# Pectinesterase: a strand edge lined with arginine

This site poses a mixed chemical problem. The target offers the open edge of a β-sheet, whose backbone can hydrogen-bond with a binder strand. Around that edge lie greasy patches, aromatic rings and several positively charged arginines. A binder has to deal with all of them at once, on one small surface.

The target is pectinesterase from *Actinidia*, the kiwifruit genus, an enzyme that removes methyl esters from the pectin of plant cell walls. Every structure and every binding outcome below was computed, and none was measured in a laboratory.

Target sequence, possibly one domain of the protein: MLAIILSIAFFSSARRQIMAIDLIVAQDGSGNFTRISDAIHAAPSFSTRRYYIRIKEGLYIENVLVGKEKTNLALIGDGMDKTVISGNKSHGGGFQTNETPTVGIKGFGFIAQNITFRNTAGPKNGQAVALSIEANRAAFYQCRFQAYQDTLYTRGISQFF

The starting binder, a 63-residue minibinder: MIVKTNLSEAERAELFKALLAAWDADDDEDVYDPVIDGEIVLFDEDGNPLPPVRIFGLRRRPR

Predicted complex (target, then binder):
Amino acid sequence: MLAIILSIAFFSSARRQIMAIDLIVAQDGSGNFTRISDAIHAAPSFSTRRYYIRIKEGLYIENVLVGKEKTNLALIGDGMDKTVISGNKSHGGGFQTNETPTVGIKGFGFIAQNITFRNTAGPKNGQAVALSIEANRAAFYQCRFQAYQDTLYTRGISQFF
Amino acid sequence: MIVKTNLSEAERAELFKALLAAWDADDDEDVYDPVIDGEIVLFDEDGNPLPPVRIFGLRRRPR
Repeated sequence: MLAIILSIAFFSSARRQIMAIDLIVAQDGSGNFTRISDAIHAAPSFSTRRYYIRIKEGLYIENVLVGKEKTNLALIGDGMDKTVISGNKSHGGGFQTNETPTVGIKGFGFIAQNITFRNTAGPKNGQAVALSIEANRAAFYQCRFQAYQDTLYTRGISQFF
Repeated sequence: MIVKTNLSEAERAELFKALLAAWDADDDEDVYDPVIDGEIVLFDEDGNPLPPVRIFGLRRRPR
């Protein structure tokens, strides 16, 4: 069993699925960083191999940007009920629409697993996005998306959504 | 193509693994919508979570 990330082991083709964790975020200080944004900043730019950041259980009050240079990042939480990234920015709160996402993804090949993306800005505050995706080959597995409205926003080939 | 699914957890896991392997092996420049397996849980006006809505999607954008 791969205790860190996955219950993907299959009976007939089961072999050890090795997912090397490159960085660990843990709010109790047991990992490399206590903040997700700091781990992303430390990740290599323009990686051609998947780079794994484990995010241990906790409520992370952060606005996170995965910029265009942060390619092939994977964020692996402890479960959608356990690893939560939360923000409260909204258009009614004085932010531009493109600034409201709790997590914004511009880097190619972004993967997330076992995480909740949340925006808690209330319904009177207009647009308040939990996750915005502007990158190709993005995938989300066992994730929760939570807000009052406008929970997910994608701008891939933008006008055909 | 829009995939509506009653896939089991194991079937979704297999599909996700196969997708990642295909992307790692593929240097094609096709553009995809995000592939999402998970749930949407909105807040009601009192701030309580509403029942989850299950989502799963794999799409290729048409030309």

In the starting model, the binder's strands 2 and 3 pair with target strand residues from A138 to F145. Helix 1 lies alongside, with W23 against R137, A138 and A139, while an acidic loop runs past R137.

## Strand 3 and the acidic loop

The first mutant carried E39Y, in strand 3. The E39Y variant is predicted to bind far less strongly. E39 had formed a salt bridge with the target's R144 and packed against M80 and R144, while its backbone paired with C143 and F145. The model could not place the tyrosine mutant with confidence, so there are no new contacts to read. A likely reason is the lost negative charge opposite R144. The working design stayed as it was.

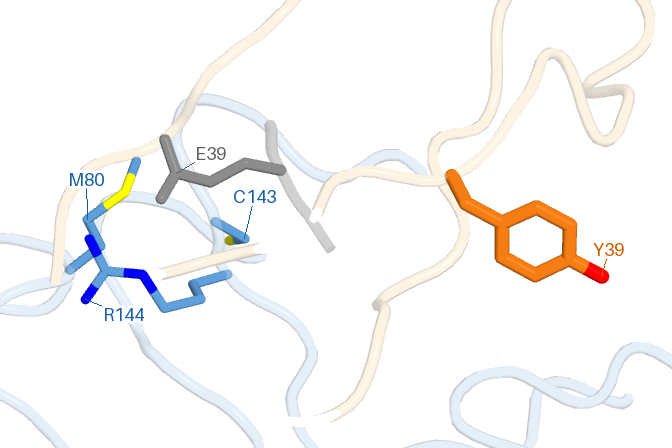
E39Y, with the old side chain in gray, the new one in orange and target residues M80, C143 and R144 in blue, the variant laid onto the earlier design's pose. In every panel, a dashed line is a polar contact in that particular model; some don't hold up in repeat predictions, and the text doesn't count them.

Next came D30S with V31P, in the acidic loop. Together they seem to leave predicted affinity about intact. D30 had given a backbone hydrogen bond to N136, and V31 had touched that residue only lightly; neither replacement made a lasting contact. The binder shifted, losing backbone hydrogen bonds from D26, D28 and Y32. In return, D28 formed a salt bridge with R137 and D33 settled against N136 and R137. Those gains may have offset the losses. The mutations were not carried forward.

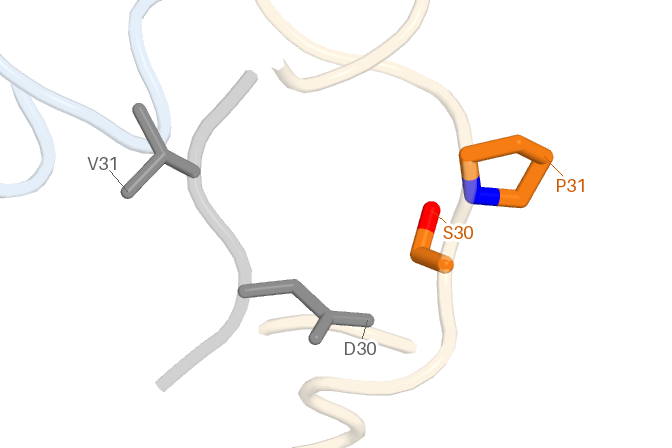
D30S and V31P, with the old binder laid onto the new pose and no target residue close enough to be drawn.

## The greasy contacts, the helix and the tail

I36T and F43Y were then made together. By the model's reckoning, the double mutant is a far weaker binder than the working design. I36, in strand 2, had packed against F145. F43, in the loop after strand 3, had covered R118, Q146, A147 and Y148, with a backbone pairing to A147. No reliable placement emerged for the mutant. Both changes put a polar hydroxyl where a purely greasy side chain had been, which may be the trouble, but the pair can't be separated here. Neither was kept.

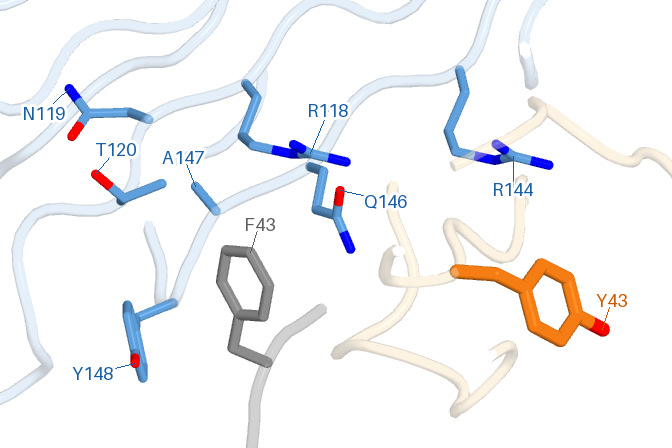
F43Y beside target residues R118, N119, T120, R144, Q146, A147 and Y148, with the variant laid onto the earlier design's pose.

D24W changed an acid in helix 1. The D24W form of the binder is predicted to grip the target about as tightly. D24 had held R50 in a salt bridge; the tryptophan instead lay against L2 as the binder shifted. L20 also moved from I111 to L2, and F16 and W23 gave up their packing on A139. New greasy contact may have made up for the lost charge pair. The working design kept D24.

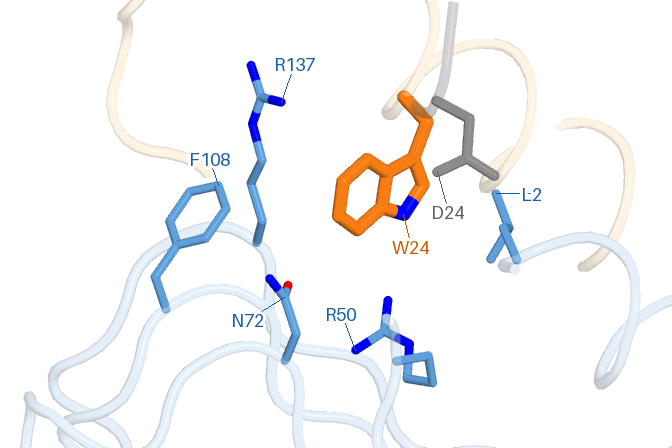
D24W near target residues L2, R50, N72, F108 and R137, with the old binder laid onto the new pose.

R63L altered the last residue of the binder's tail. Under R63L, binding to the target is predicted to be nearly unaffected. Neither arginine nor leucine made a steady contact with the target, which fits the flat result. A small shift brought I40 against F160. The mutation was not adopted.

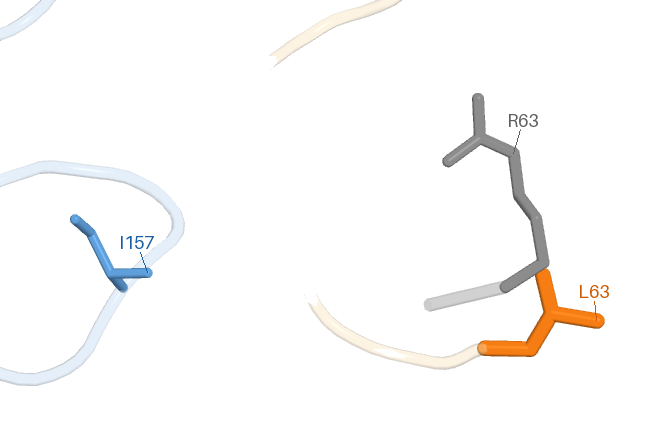
R63L at the binder's tail, with target residue I157.

F43Y was then paired with R63T. The way I see it, the pair is a predicted loss for binding. F43 had its broad contact with R118, Q146, A147 and Y148, whereas R63 had no steady partner. The mutant's pose was too uncertain to show what replaced them. Since R63L had changed little, suspicion falls on the tyrosine's added hydroxyl, though R63T was not tested alone. The working design was unchanged.

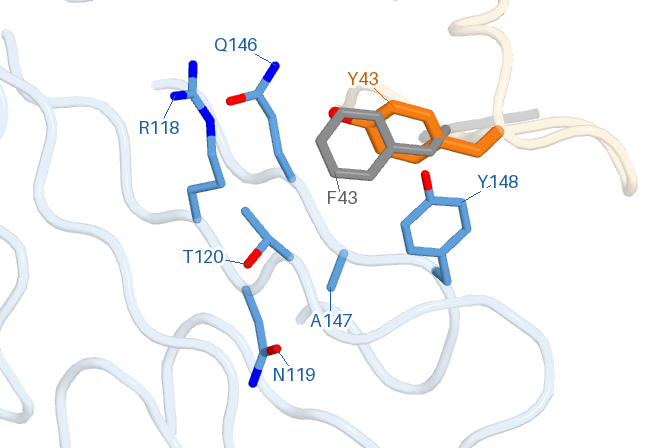
F43Y with target residues R118, N119, T120, Q146, A147 and Y148.

## The paired strands

E39W came with L42V, a trim to a neighboring loop residue. The E39W/L42V variant is expected to bind far less strongly. E39 had its salt bridge with R144, while L42 had only light contact with A147, Y148 and T151. Again the model gave no trustworthy placement. Tryptophan, like tyrosine, cannot supply the negative charge that R144 had faced, although L42V may have contributed. Both mutations were dropped.

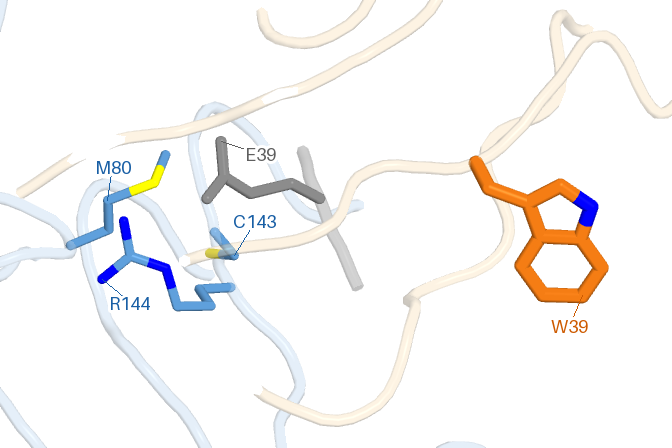
E39W near target residues M80, C143 and R144, with the variant laid onto the earlier design's pose.

P34I was made alone, in strand 2. It seems to enhance predicted affinity. The proline had sat against the target's I133 and T154, and the isoleucine did the same. The binder shifted so that neighboring D33 paired through its backbone with R137 and A138, while D26, D28 and D30 lost their backbone hydrogen bonds. Isoleucine is bulkier and greasier than proline, which probably suits the surface at I133. P34I was carried forward into the working design.

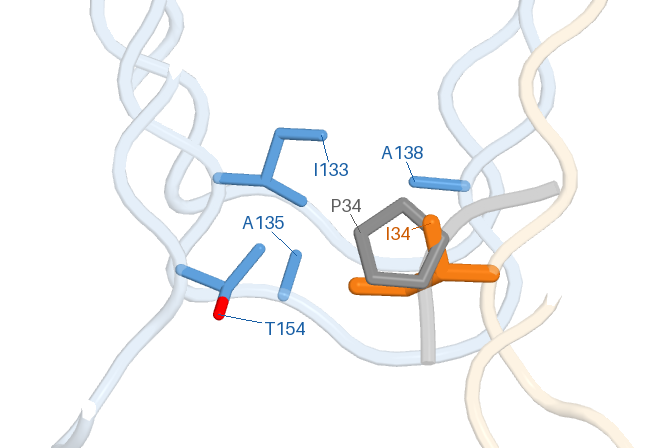
P34I among target residues I133, A135, A138 and T154.

E39K returned to strand 3. By the model's reckoning, the E39K variant is a far weaker binder than the working design. The glutamate had paired with R144; lysine puts a positive charge in its place. The mutant could not be placed reliably, but repulsion between lysine and arginine is a reasonable inference. The working design kept E39.

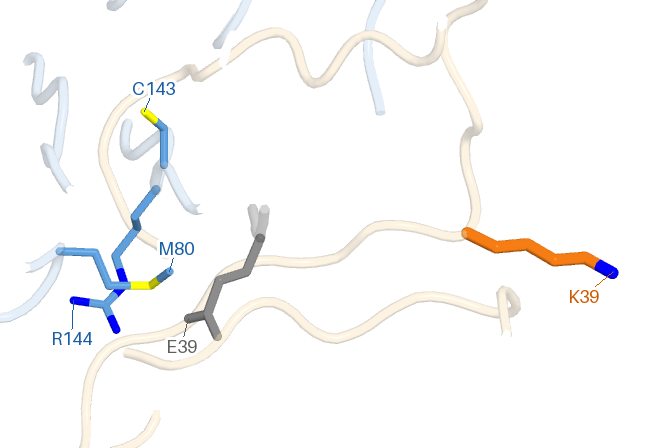
E39K near target residues M80, C143 and R144, with the variant laid onto the earlier design's pose.

## The chain ends and D37

M1K and R59M were made together, at the binder's first residue and in strand 4. The double mutant is predicted to grip the target about as tightly. M1 had packed on Q159 and bonded to it through its backbone; K1 kept only a slight touch. R59 had been a loose neighbor of A135, N136, T154 and R155, whereas M59 packed against T154 and Q159. The new greasy contact may have balanced the loss at M1. Neither mutation was carried forward.

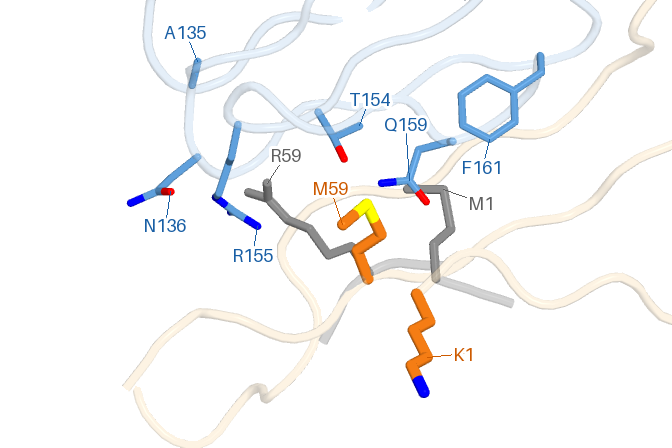
R59M and M1K near target residues A135, N136, T154, R155, Q159 and F161.

D37T changed an acid in the middle of strand 2. Under D37T, binding to the target is predicted to be far worse. Yet the threonine kept the aspartate's contacts: backbone pairing with F140, Q142 and C143, packing on Y141, and a side-chain hydrogen bond to the backbone of Q142. Elsewhere, F43 lost its packing on R118 and its backbone bond to A147, while E9 and R59 gained hydrogen bonds. Losing the negative charge may matter, but the contacts don't account for so large a drop. D37 stayed.

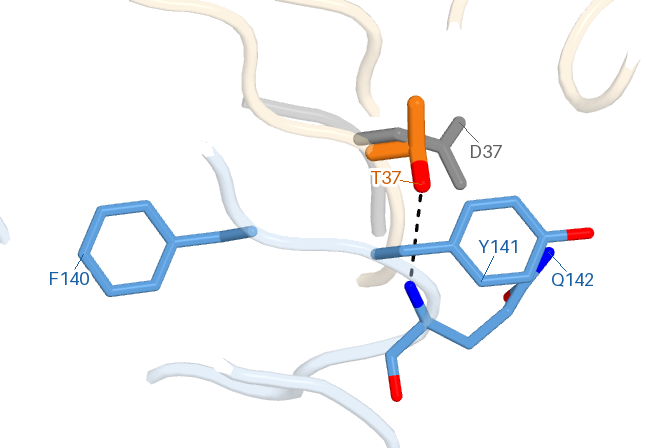
D37T beside target residues F140, Y141 and Q142.

M1R was combined with G47P, in the loop beyond F43. The way I see it, this pair is a predicted loss for binding. M1 gave up its contact with Q159, and G47 its light touch on Y148; neither replacement found a steady partner. M1K had also weakened the first contact, in a mutant that held level, so the stiff proline in place of flexible glycine is the likelier culprit, though not a proven one. The working design did not change.

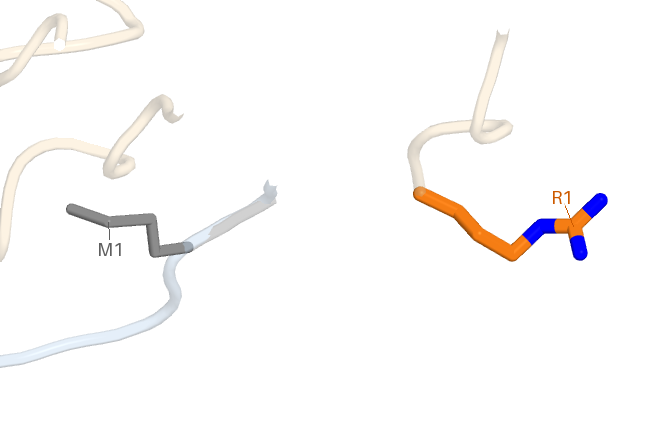
M1R, with the old binder laid onto the new pose and no target residue close enough to be drawn.

## Helix 1 and its neighbors

L15A and L19F were made together, in helix 1. The double mutant is predicted to be a stronger binder than the working design. L15 had packed on I4, a contact the smaller alanine gave up. Position 19 had no steady target contact before or after, though the binder's pose shifted. These contacts do not explain the gain, and it can't be assigned to either mutation. Both joined P34I in the working design.

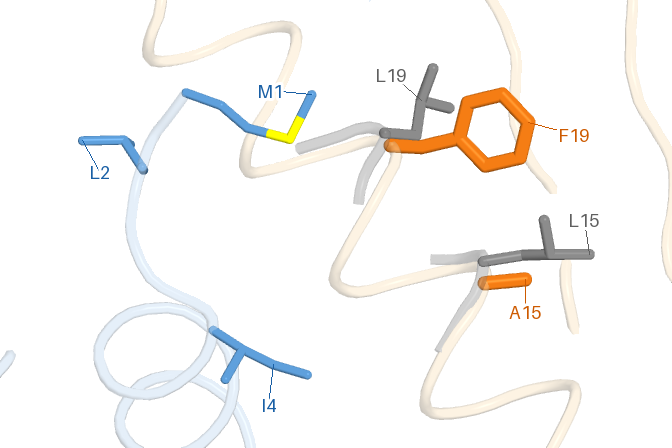
L15A and L19F near target residues M1, L2 and I4.

R12I, also in helix 1, was tested with D37V. The pair seems to diminish predicted affinity severely. R12 had only brushed Y141, and I12 made no steady contact. At position 37, valine kept the backbone pairing with F140 and Q142 and the packing on Y141, but lost the pairing with C143 and the side-chain bond to Q142's backbone. A greasy valine can offer neither that bond nor the aspartate's charge, a plausible cause. Both mutations were left out.

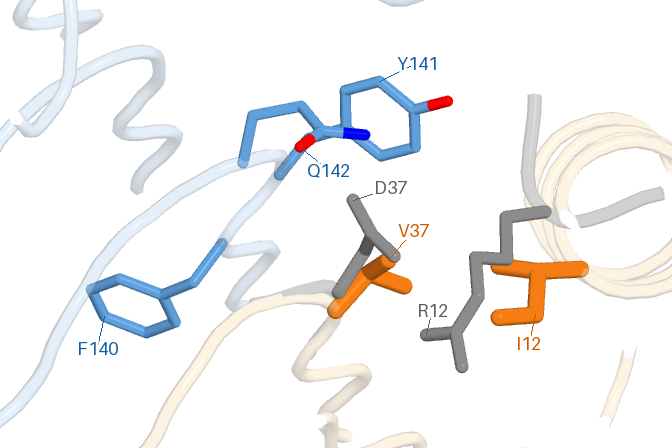
D37V and R12I near target residues F140, Y141 and Q142.

W23K was joined by F43Y. By the model's reckoning, this double mutant is a far weaker binder than the working design. W23 had packed on R137, A138 and A139, with a backbone hydrogen bond to R137. K23 kept only the packing on R137 and sat near R50, a like charge. Y43 held on to A147 and Y148 but lost R118, Q146 and the backbone pairing. Swapping a broad aromatic for a positive charge among arginines probably hurt, but the tyrosine may share the blame. Neither was kept.

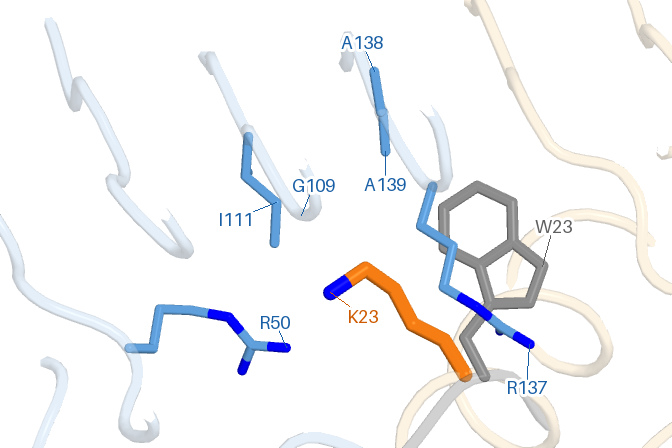
W23K near target residues R50, G109, I111, R137, A138 and A139.

## The start of strand 2

D33A was also made with F43Y. The double mutant is predicted to grip the target far less tightly. D33 had paired through its backbone with R137 and A138; A33 paired with N136 and A138 instead. Y43 gained a hydrogen bond to Q146 and kept A147 and Y148, but lost its packing on R118 and its backbone bond to A147. Removing an acid close to R137 may have added to the damage, though the two effects cannot be split. The working design kept D33 and F43.

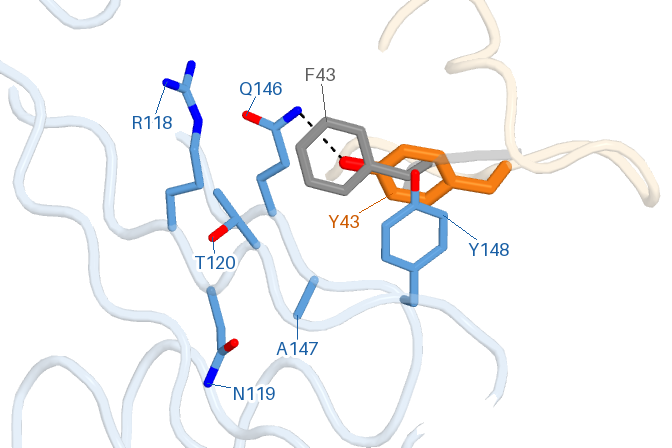
F43Y with target residues R118, N119, T120, Q146, A147 and Y148.

V3L, in strand 1, was made with V35L, in strand 2. Under this pair, binding to the target is predicted to be better. V3 had packed on F160, and L3 lost that contact. L35 kept the backbone pairing with A138 and F140. Nearby, D33 packed on R137, I55 reached F145, and R59 bonded to the backbone of R155, while F16 and W23 let go of A139. Leucine's extra greasy bulk may help at position 35, but the mutations weren't tested apart. Both were carried forward.

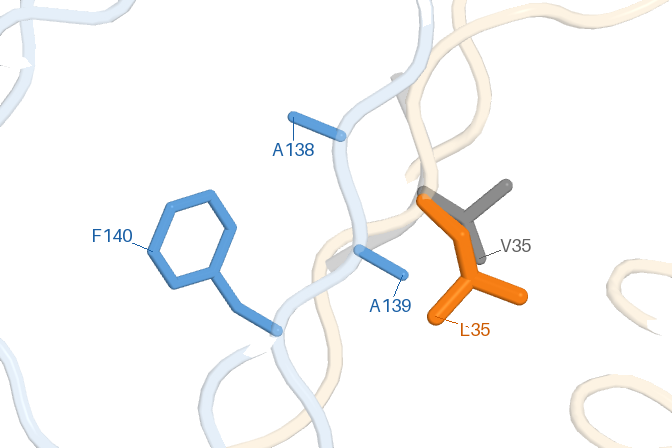
V35L beside target residues A138, A139 and F140.

## The finished complex

The best design overall carries V3L, L15A, L19F, P34I and V35L, and is predicted to be a far stronger binder than the start: MILKTNLSEAERAEAFKAFLAAWDADDDEDVYDILIDGEIVLFDEDGNPLPPVRIFGLRRRPR

In its confidently modelled interface, F19 now packs on A139, while W23 covers G109, I111, R137 and A138. D24 pairs with R50, D26 and D30 with R137, and E39 with R144.

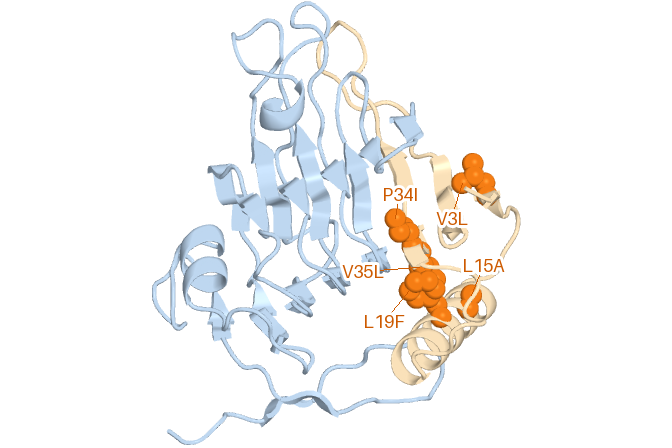
The whole final complex, with the target in pale blue, the binder in pale orange and the side chains that differ from the start as orange spheres.

## What this target wants from a binder

The predictions favor a binder that pairs its strands with the target's edge and matches charge to the arginines. Position 39 wants an acid facing R144: tyrosine and lysine each fared far worse there alone, as did tryptophan alongside L42V. Position 37 wants aspartate. Threonine fared badly even with its contacts intact, so hydrogen bonding alone does not seem to be enough.

Position 43 appears to want phenylalanine; every mutant with tyrosine there lost ground, though always with a second mutation. Position 23 probably wants a broad aromatic rather than a positive charge near R50. Position 34 favors isoleucine over proline, the one gain here that belongs to a single mutation. Leucine at 35 and the L15A/L19F pair look promising, with credit still shared.

Other places are more forgiving. D24 could become tryptophan, and the D30/V31 loop and the R63 tail could change, with little predicted effect. The things to avoid are positive charge facing R144, loss of the acid at 37 and, more tentatively, a polar group added to the greasy contact at 43.